Designing a minibinder against a DUF4165 protein

Our target is a DUF4165 domain-containing protein from Enterobacteriaceae, possibly just one domain of it. The site is built largely from beta strands, including those at both ends of its chain.

The target sequence: MTLNLISGLDRYERVTVTRDSDKKVMYSSVSTKTSVADRIVAADGTEYYGKDMVLPALGEGTFTVVNETLDIRQTVVSTSTYHFIVD

Our starting design, a 90-residue minibinder: MKVRFPLTPPDGDKVEVEIDGDEVTITLDGEELIYIEGDASVSRLDDTFILVLEAPDDEEELEDLLKSVNSFIKIRVIGDRLYIYIYVKD

Computed backbone of the complex, before any changes:
Amino acid sequence: MTLNLISGLDRYERVTVTRDSDKKVMYSSVSTKTSVADRIVAADGTEYYGKDMVLPALGEGTFTVVNETLDIRQTVVSTSTYHFIVD
Amino acid sequence: MKVRFPLTPPDGDKVEVEIDGDEVTITLDGEELIYIEGDASVSRLDDTFILVLEAPDDEEELEDLLKSVNSFIKIRVIGDRLYIYIYVKD
Repeated sequence: MTLNLISGLDRYERVTVTRDSDKKVMYSSVSTKTSVADRIVAADGTEYYGKDMVLPALGEGTFTVVNETLDIRQTVVSTSTYHFIVD
Repeated sequence: MKVRFPLTPPDGDKVEVEIDGDEVTITLDGEELIYIEGDASVSRLDDTFILVLEAPDDEEELEDLLKSVNSFIKIRVIGDRLYIYIYVKD
């Protein structure tokens, strides 16, 4: 499964995938810096930039994704969260 | 193995995105609303859940997809990409 980690231009995306049952961190990574080639279009037509990240096999369970957008100084400037189920 | 994203649109209906390999299904209250084959990338931006796939070549399939929209689903075709947006409240 591929996540697209939406950000701005010249940003980094830090993803953490946690298994809800025991709060174990199943996957954590920081992307390379976004560039113009990473363009993705939002619902209102606004252009954003996102990195694709292929998740490893996680096994069955419920998981929470936290994506933190980092500026060039490694400061978190936004956070998005969602969850999914593997069965 | 199936991956499911349970979503809550503004009206409190139950929407679920299911990804099973290259099959993507969007259900509303347990009934299929949209089905498409393709490798999808998944993202969340503000109040929308976003699926990006290659746009289907079949005009009839694309037309059927565009008819499947409602007040909380929007579809854009830009170049050879299909964007499916699901508005969420959570």

Every structure here is computed, and every effect comes from comparing predicted interfaces rather than from measurement.

At the outset, the binder pairs its backbone with the target's Ile85 and Asp87, and with its Thr2 and Asn4. Further along the binder's chain, side chains meet the target's stretch from Arg39 to Ala43. All mutations are in the binder, and each candidate is made from, and compared with, the best design so far.

1. In this model, R4N with L45K appears to leave the binder worse at binding. Binder Asn4 keeps the backbone pairing with target Ile85, but loses arginine's side-chain contact there and its salt bridge to Asp87. Binder Lys45 gives up leucine's contacts with target Ala42 and Tyr48 and hydrogen-bonds to Thr69. Either change could be responsible, and we keep neither.

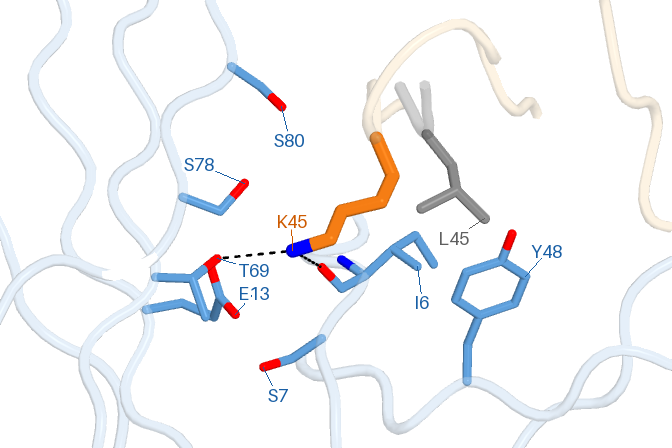
L45K near target Ile6, Tyr48 and Thr69, with the old side chain gray, the new one orange and target residues blue. Only one of the repeated predictions is pictured each time, with dashes for its possible hydrogen bonds; the text counts only contacts that most of the models share.

2. Under R44M, interaction with the target is predicted to be disfavoured. On this binder strand, methionine lies against target Tyr82 just as arginine does. Elsewhere, binder Val52 and Arg81 lose touch with target Ile40 and Arg39, so the cost may be indirect. Arginine stays.

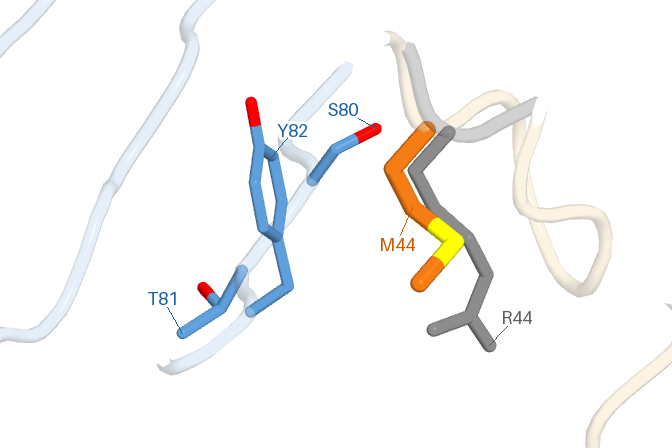
R44M beside target Ser80, Thr81 and Tyr82.

3. After A40P, the predicted affinity is higher. Either residue in this binder loop only grazes target Thr2, but binder Phe49 now reaches target Tyr82. Proline restricts the backbone, which may steady the strand that follows. This becomes the best design so far.

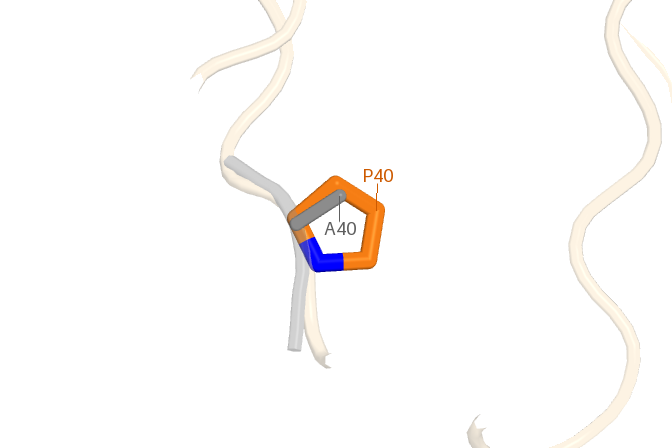
A40P, with no target residue near enough to draw.

4. M1F with R4Q appears to leave the modelled binder much worse at binding. At the binder's tip, phenylalanine extends methionine's contact with target Val86 to Gly59, Glu60 and Asp87. Binder Gln4, however, loses the salt bridge and the side-chain contact with target Ile85. We cannot divide the blame, and drop both.

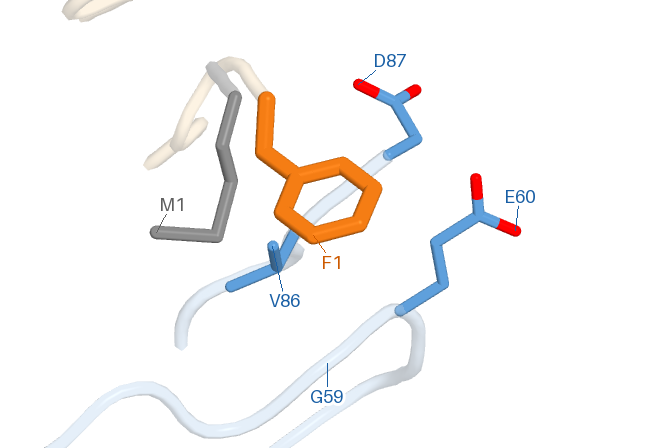
M1F among target Gly59, Glu60, Val86 and Asp87.

5. With R4Q and S41L, we expect the interaction to be strongly disfavoured. Binder Leu41 touches target Asn4 and Asp52 as well as Thr2, placing a greasy group by polar neighbours. Binder Gln4 again keeps only the backbone pairing. The missing arginine is a recurring suspect, though not yet isolated. Both mutations are discarded.

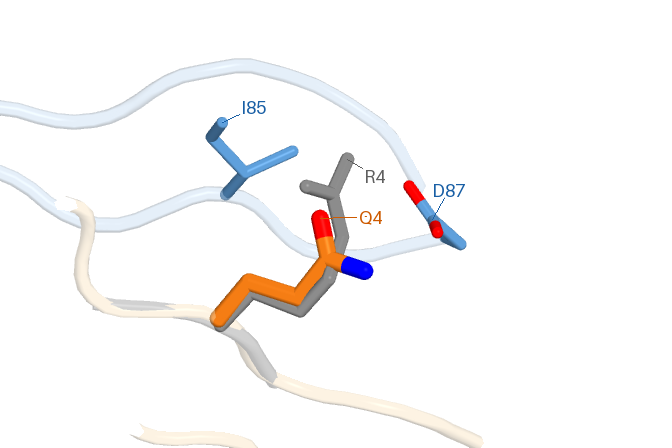
R4Q beside target Ile85 and Asp87.

6. After S43G and T48E, the computed affinity rises. Binder Gly43 largely gives up serine's contacts with target Asn4 and Ile6. Binder Glu48 rests against target Ala43 and hydrogen-bonds to its backbone, where threonine scarcely reaches. Binder Tyr87 also meets that alanine, and binder Ser41 gains a hydrogen bond to target Asp52. The credit belongs to the pair, and we carry both forward.

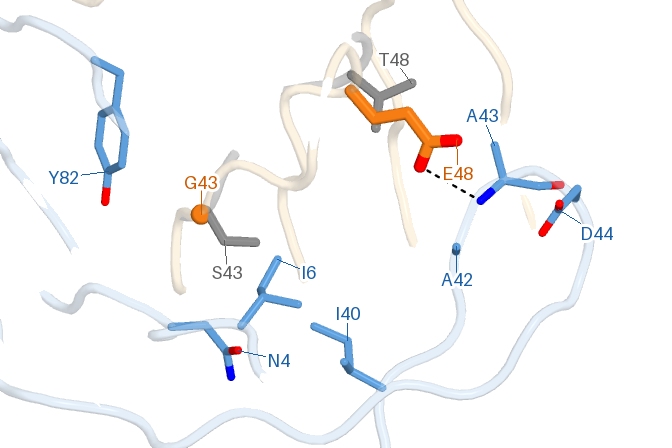
S43G and T48E, with target Asn4, Ile6, Ala43 and Tyr82.

7. In this model, S41D makes the binder far worse at binding. Binder Ser41 hydrogen-bonds to target Asp52, whereas aspartate sets one negative charge beside another. Repulsion is the likely explanation, and binder Glu48 also loses its hold on target Ala43. We keep serine.

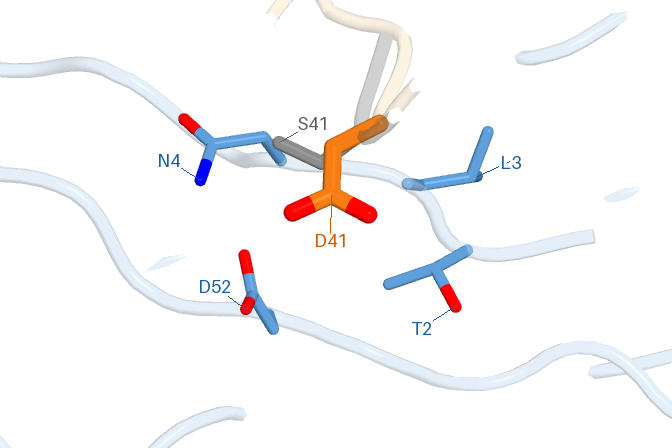
S41D near target Thr2, Asn4 and Asp52.

8. Under F5L, the predicted interaction is essentially unaffected. On the binder's first strand, phenylalanine touches target Met1, Tyr82 and Phe84, while leucine retains only Tyr82. A smaller hydrophobic side chain seems to suffice here, but with nothing gained, phenylalanine stays.

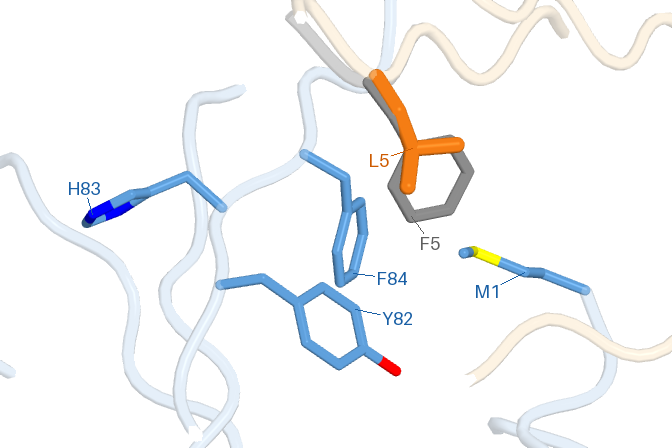
F5L beside target Met1, Tyr82 and Phe84.

9. After Y83F, the predicted affinity is lower. Without its hydroxyl, this binder strand residue still meets target Ile40 but no longer Val41. Binder Glu48 and Arg76 also lose their hydrogen bonds to target Ala43. Perhaps the hydroxyl helps seat this whole stretch of the target, and we retain tyrosine.

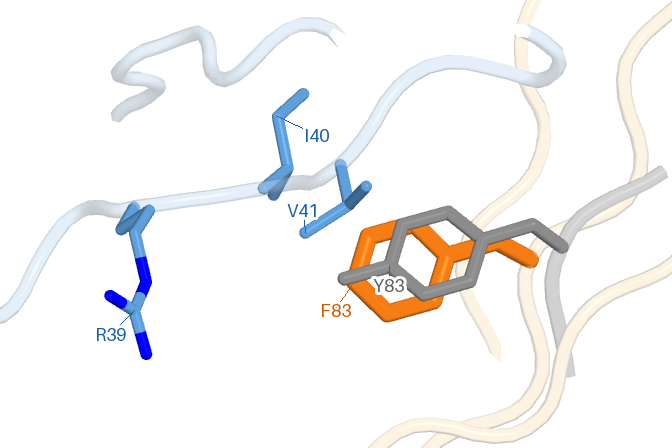
Y83F next to target Arg39, Ile40 and Val41.

10. P6Y with E48D appears, in the model, to leave a much poorer binder. Binder Tyr6 touches target Ile85, as proline does. Binder Asp48, a carbon shorter than glutamate, has no stable contact with the target, and binder Tyr87 also parts from target Ala43. Lost reach is plausible, but the tyrosine may contribute, and neither is kept.

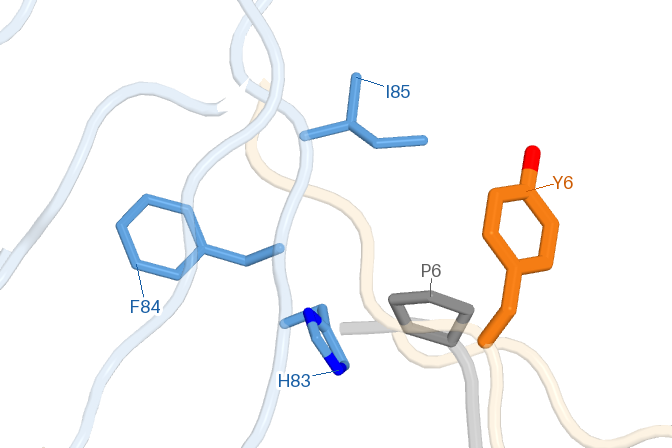
P6Y beside target His83, Phe84 and Ile85.

11. Under V3T, the interaction is predicted to be favoured. Binder Thr3 lies against target Met1 and Phe84 just as valine does, and the binder's own Met1 gains contact with target Glu60. Threonine keeps the branched shape that suits a strand, but the contacts do not really explain the gain. This is now the best design so far.

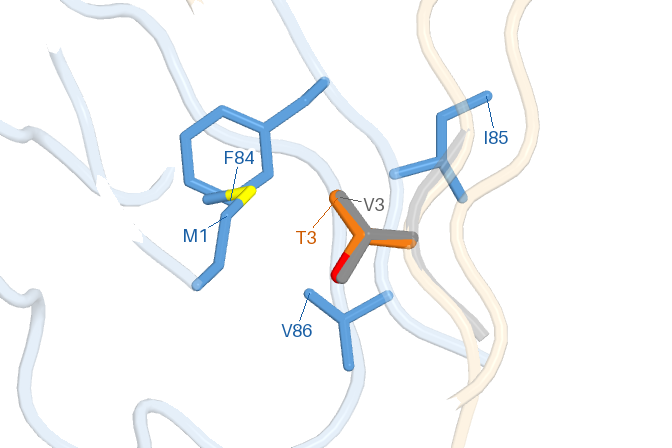
V3T near target Met1, Phe84 and Val86.

12. After F5A and Y83W, the computed affinity is far lower. Binder Ala5 loses the ring's contacts with target Met1 and Tyr82 and only brushes Phe84. Binder Trp83 keeps target Ile40 but trades Val41 for Ile6 and Tyr48, while binder Glu48 lets go of target Ala43. Too little bulk in one place or too much in the other could explain this. We drop both.

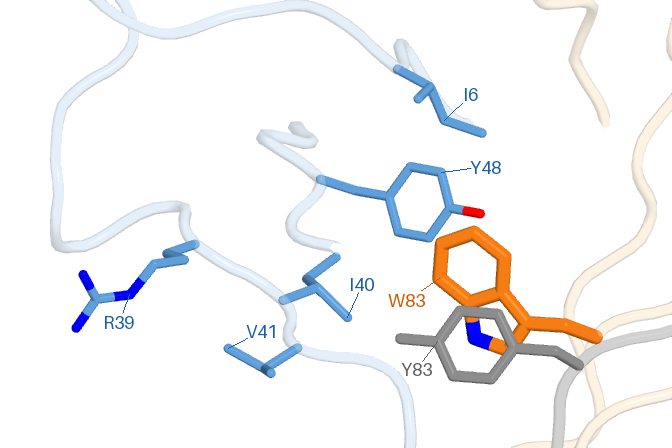
Y83W among target Ile6, Ile40, Val41 and Tyr48.

13. In this model, D64N leaves the binder no better or worse at binding. The position lies in a binder helix, and neither residue makes lasting contact with the target, which probably explains why removing the charge matters little. Aspartate stays.

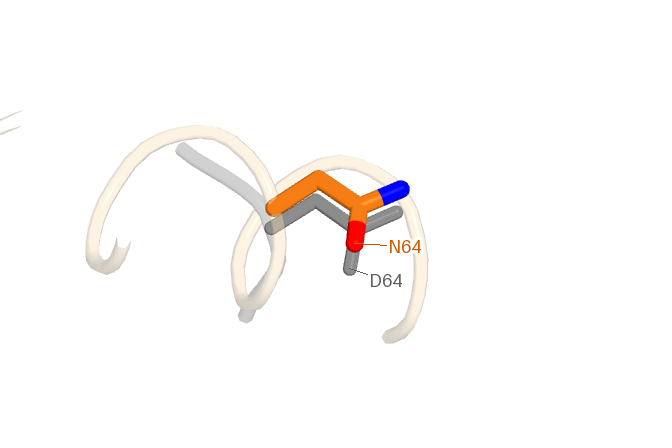
D64N, with no target residue within drawing range.

14. With R76L, we expect the interaction to be disfavoured. From its binder strand, arginine hydrogen-bonds to the backbone of target Ala43. Leucine can only lean against Ala42 and Ala43, and binder Glu48 loses its bond there too. This loop seems to prefer polar partners for its backbone, so arginine remains.

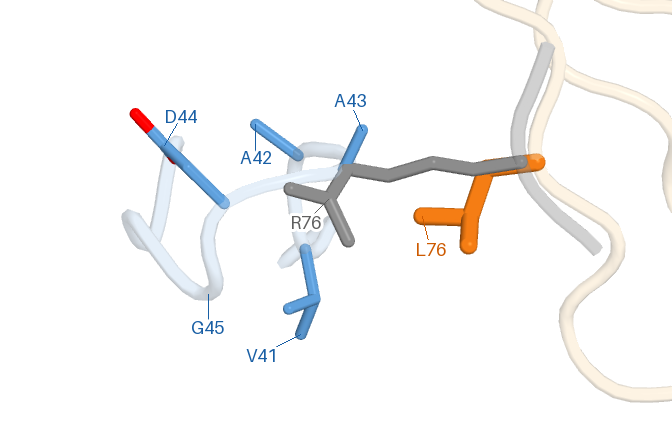
R76L beside target Ala42, Ala43 and Asp44.

15. After E48D alone, the predicted affinity falls. Binder Asp48 carries the same charge as glutamate but hardly reaches target Ala43, and the hydrogen bond disappears. New bonds elsewhere, to the backbones of target Tyr82 and Ala42, do not compensate. As candidate 10 suggests, length seems to matter, and we keep glutamate.

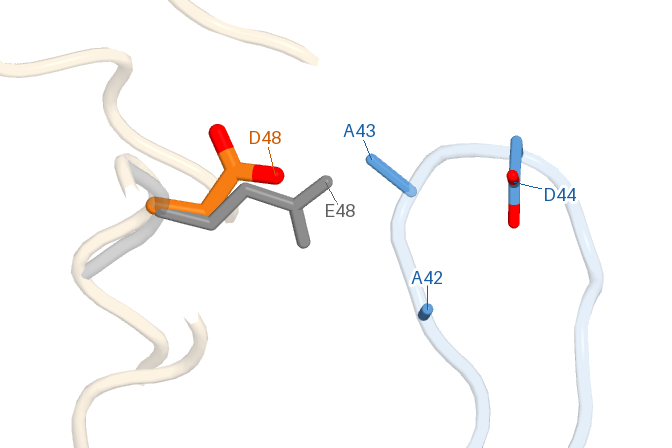
E48D next to target Ala42, Ala43 and Asp44.

16. P9A with S41T appears to make the modelled binder worse at binding. Position 9, in a binder loop, stays clear of the target. Binder Thr41 adds contact with target Asn4 but, despite its hydroxyl, loses the hydrogen bond to Asp52. Its extra methyl may be awkward, or removing proline may loosen the loop. Neither is kept.

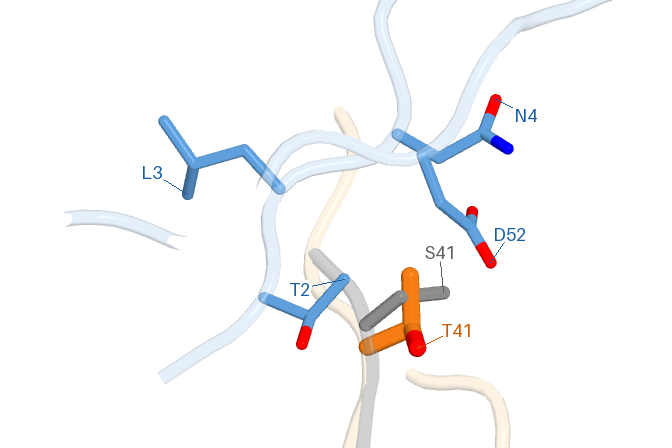
S41T near target Thr2, Asn4 and Asp52.

17. Under R4M, the interaction is predicted to be strongly disfavoured. Binder Met4 keeps the backbone pairing and side-chain contact with target Ile85, and even touches Asp87, but cannot form a salt bridge. Contacts with the target's Arg39, Val41 and Ala42 also fall away. Together with the asparagine and glutamine candidates, this points to the positive charge as what counts. Arginine stays.

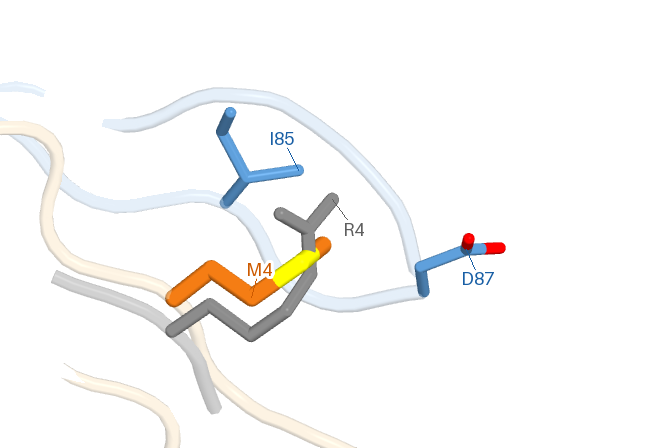
R4M beside target Ile85 and Asp87.

The best design overall is candidate 11, which carries V3T, A40P, S43G and T48E. It is predicted to bind far better than the starting design, and the model is confident in its interface.

Its sequence: MKTRFPLTPPDGDKVEVEIDGDEVTITLDGEELIYIEGDPSVGRLDDEFILVLEAPDDEEELEDLLKSVNSFIKIRVIGDRLYIYIYVKD

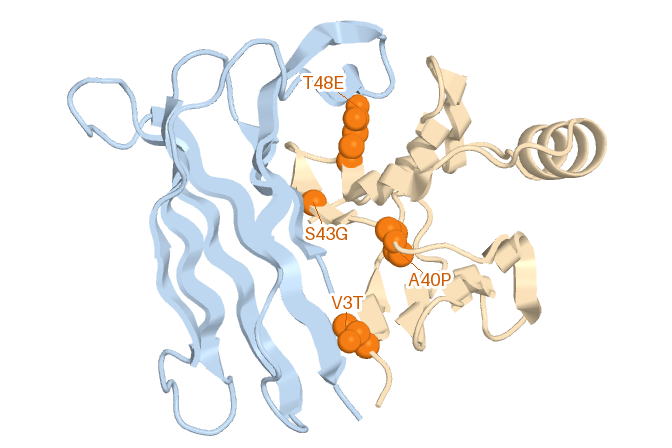
The final complex, with the target pale blue, the binder pale orange and the mutated side chains as orange spheres.

So what does this target want? The predictions favour a binder that pairs backbones with both of its terminal strands. At the C-terminal one, they favour arginine at binder position 4, facing target Asp87, with a hydrophobic residue at 5 and threonine over valine at 3. At the N-terminal one, they favour a small, neutral serine at binder position 41, near target Asp52, preceded by proline. Nearby, binder Arg44 is preferred to methionine, and glycine at 43 works at least alongside Glu48.

Along the target's Ile40 to Ala43, the predictions favour tyrosine at binder position 83 and the long polar side chains of binder Glu48 and Arg76, which reach the target's backbone. Binder Tyr85 also anchors this stretch, though it is never varied.

The predictions argue against removing the charge at binder position 4, putting an acid beside target Asp52, shortening binder Glu48, or exchanging these polar contacts for purely hydrophobic ones. A side chain that touches more of the target does not necessarily improve predicted binding.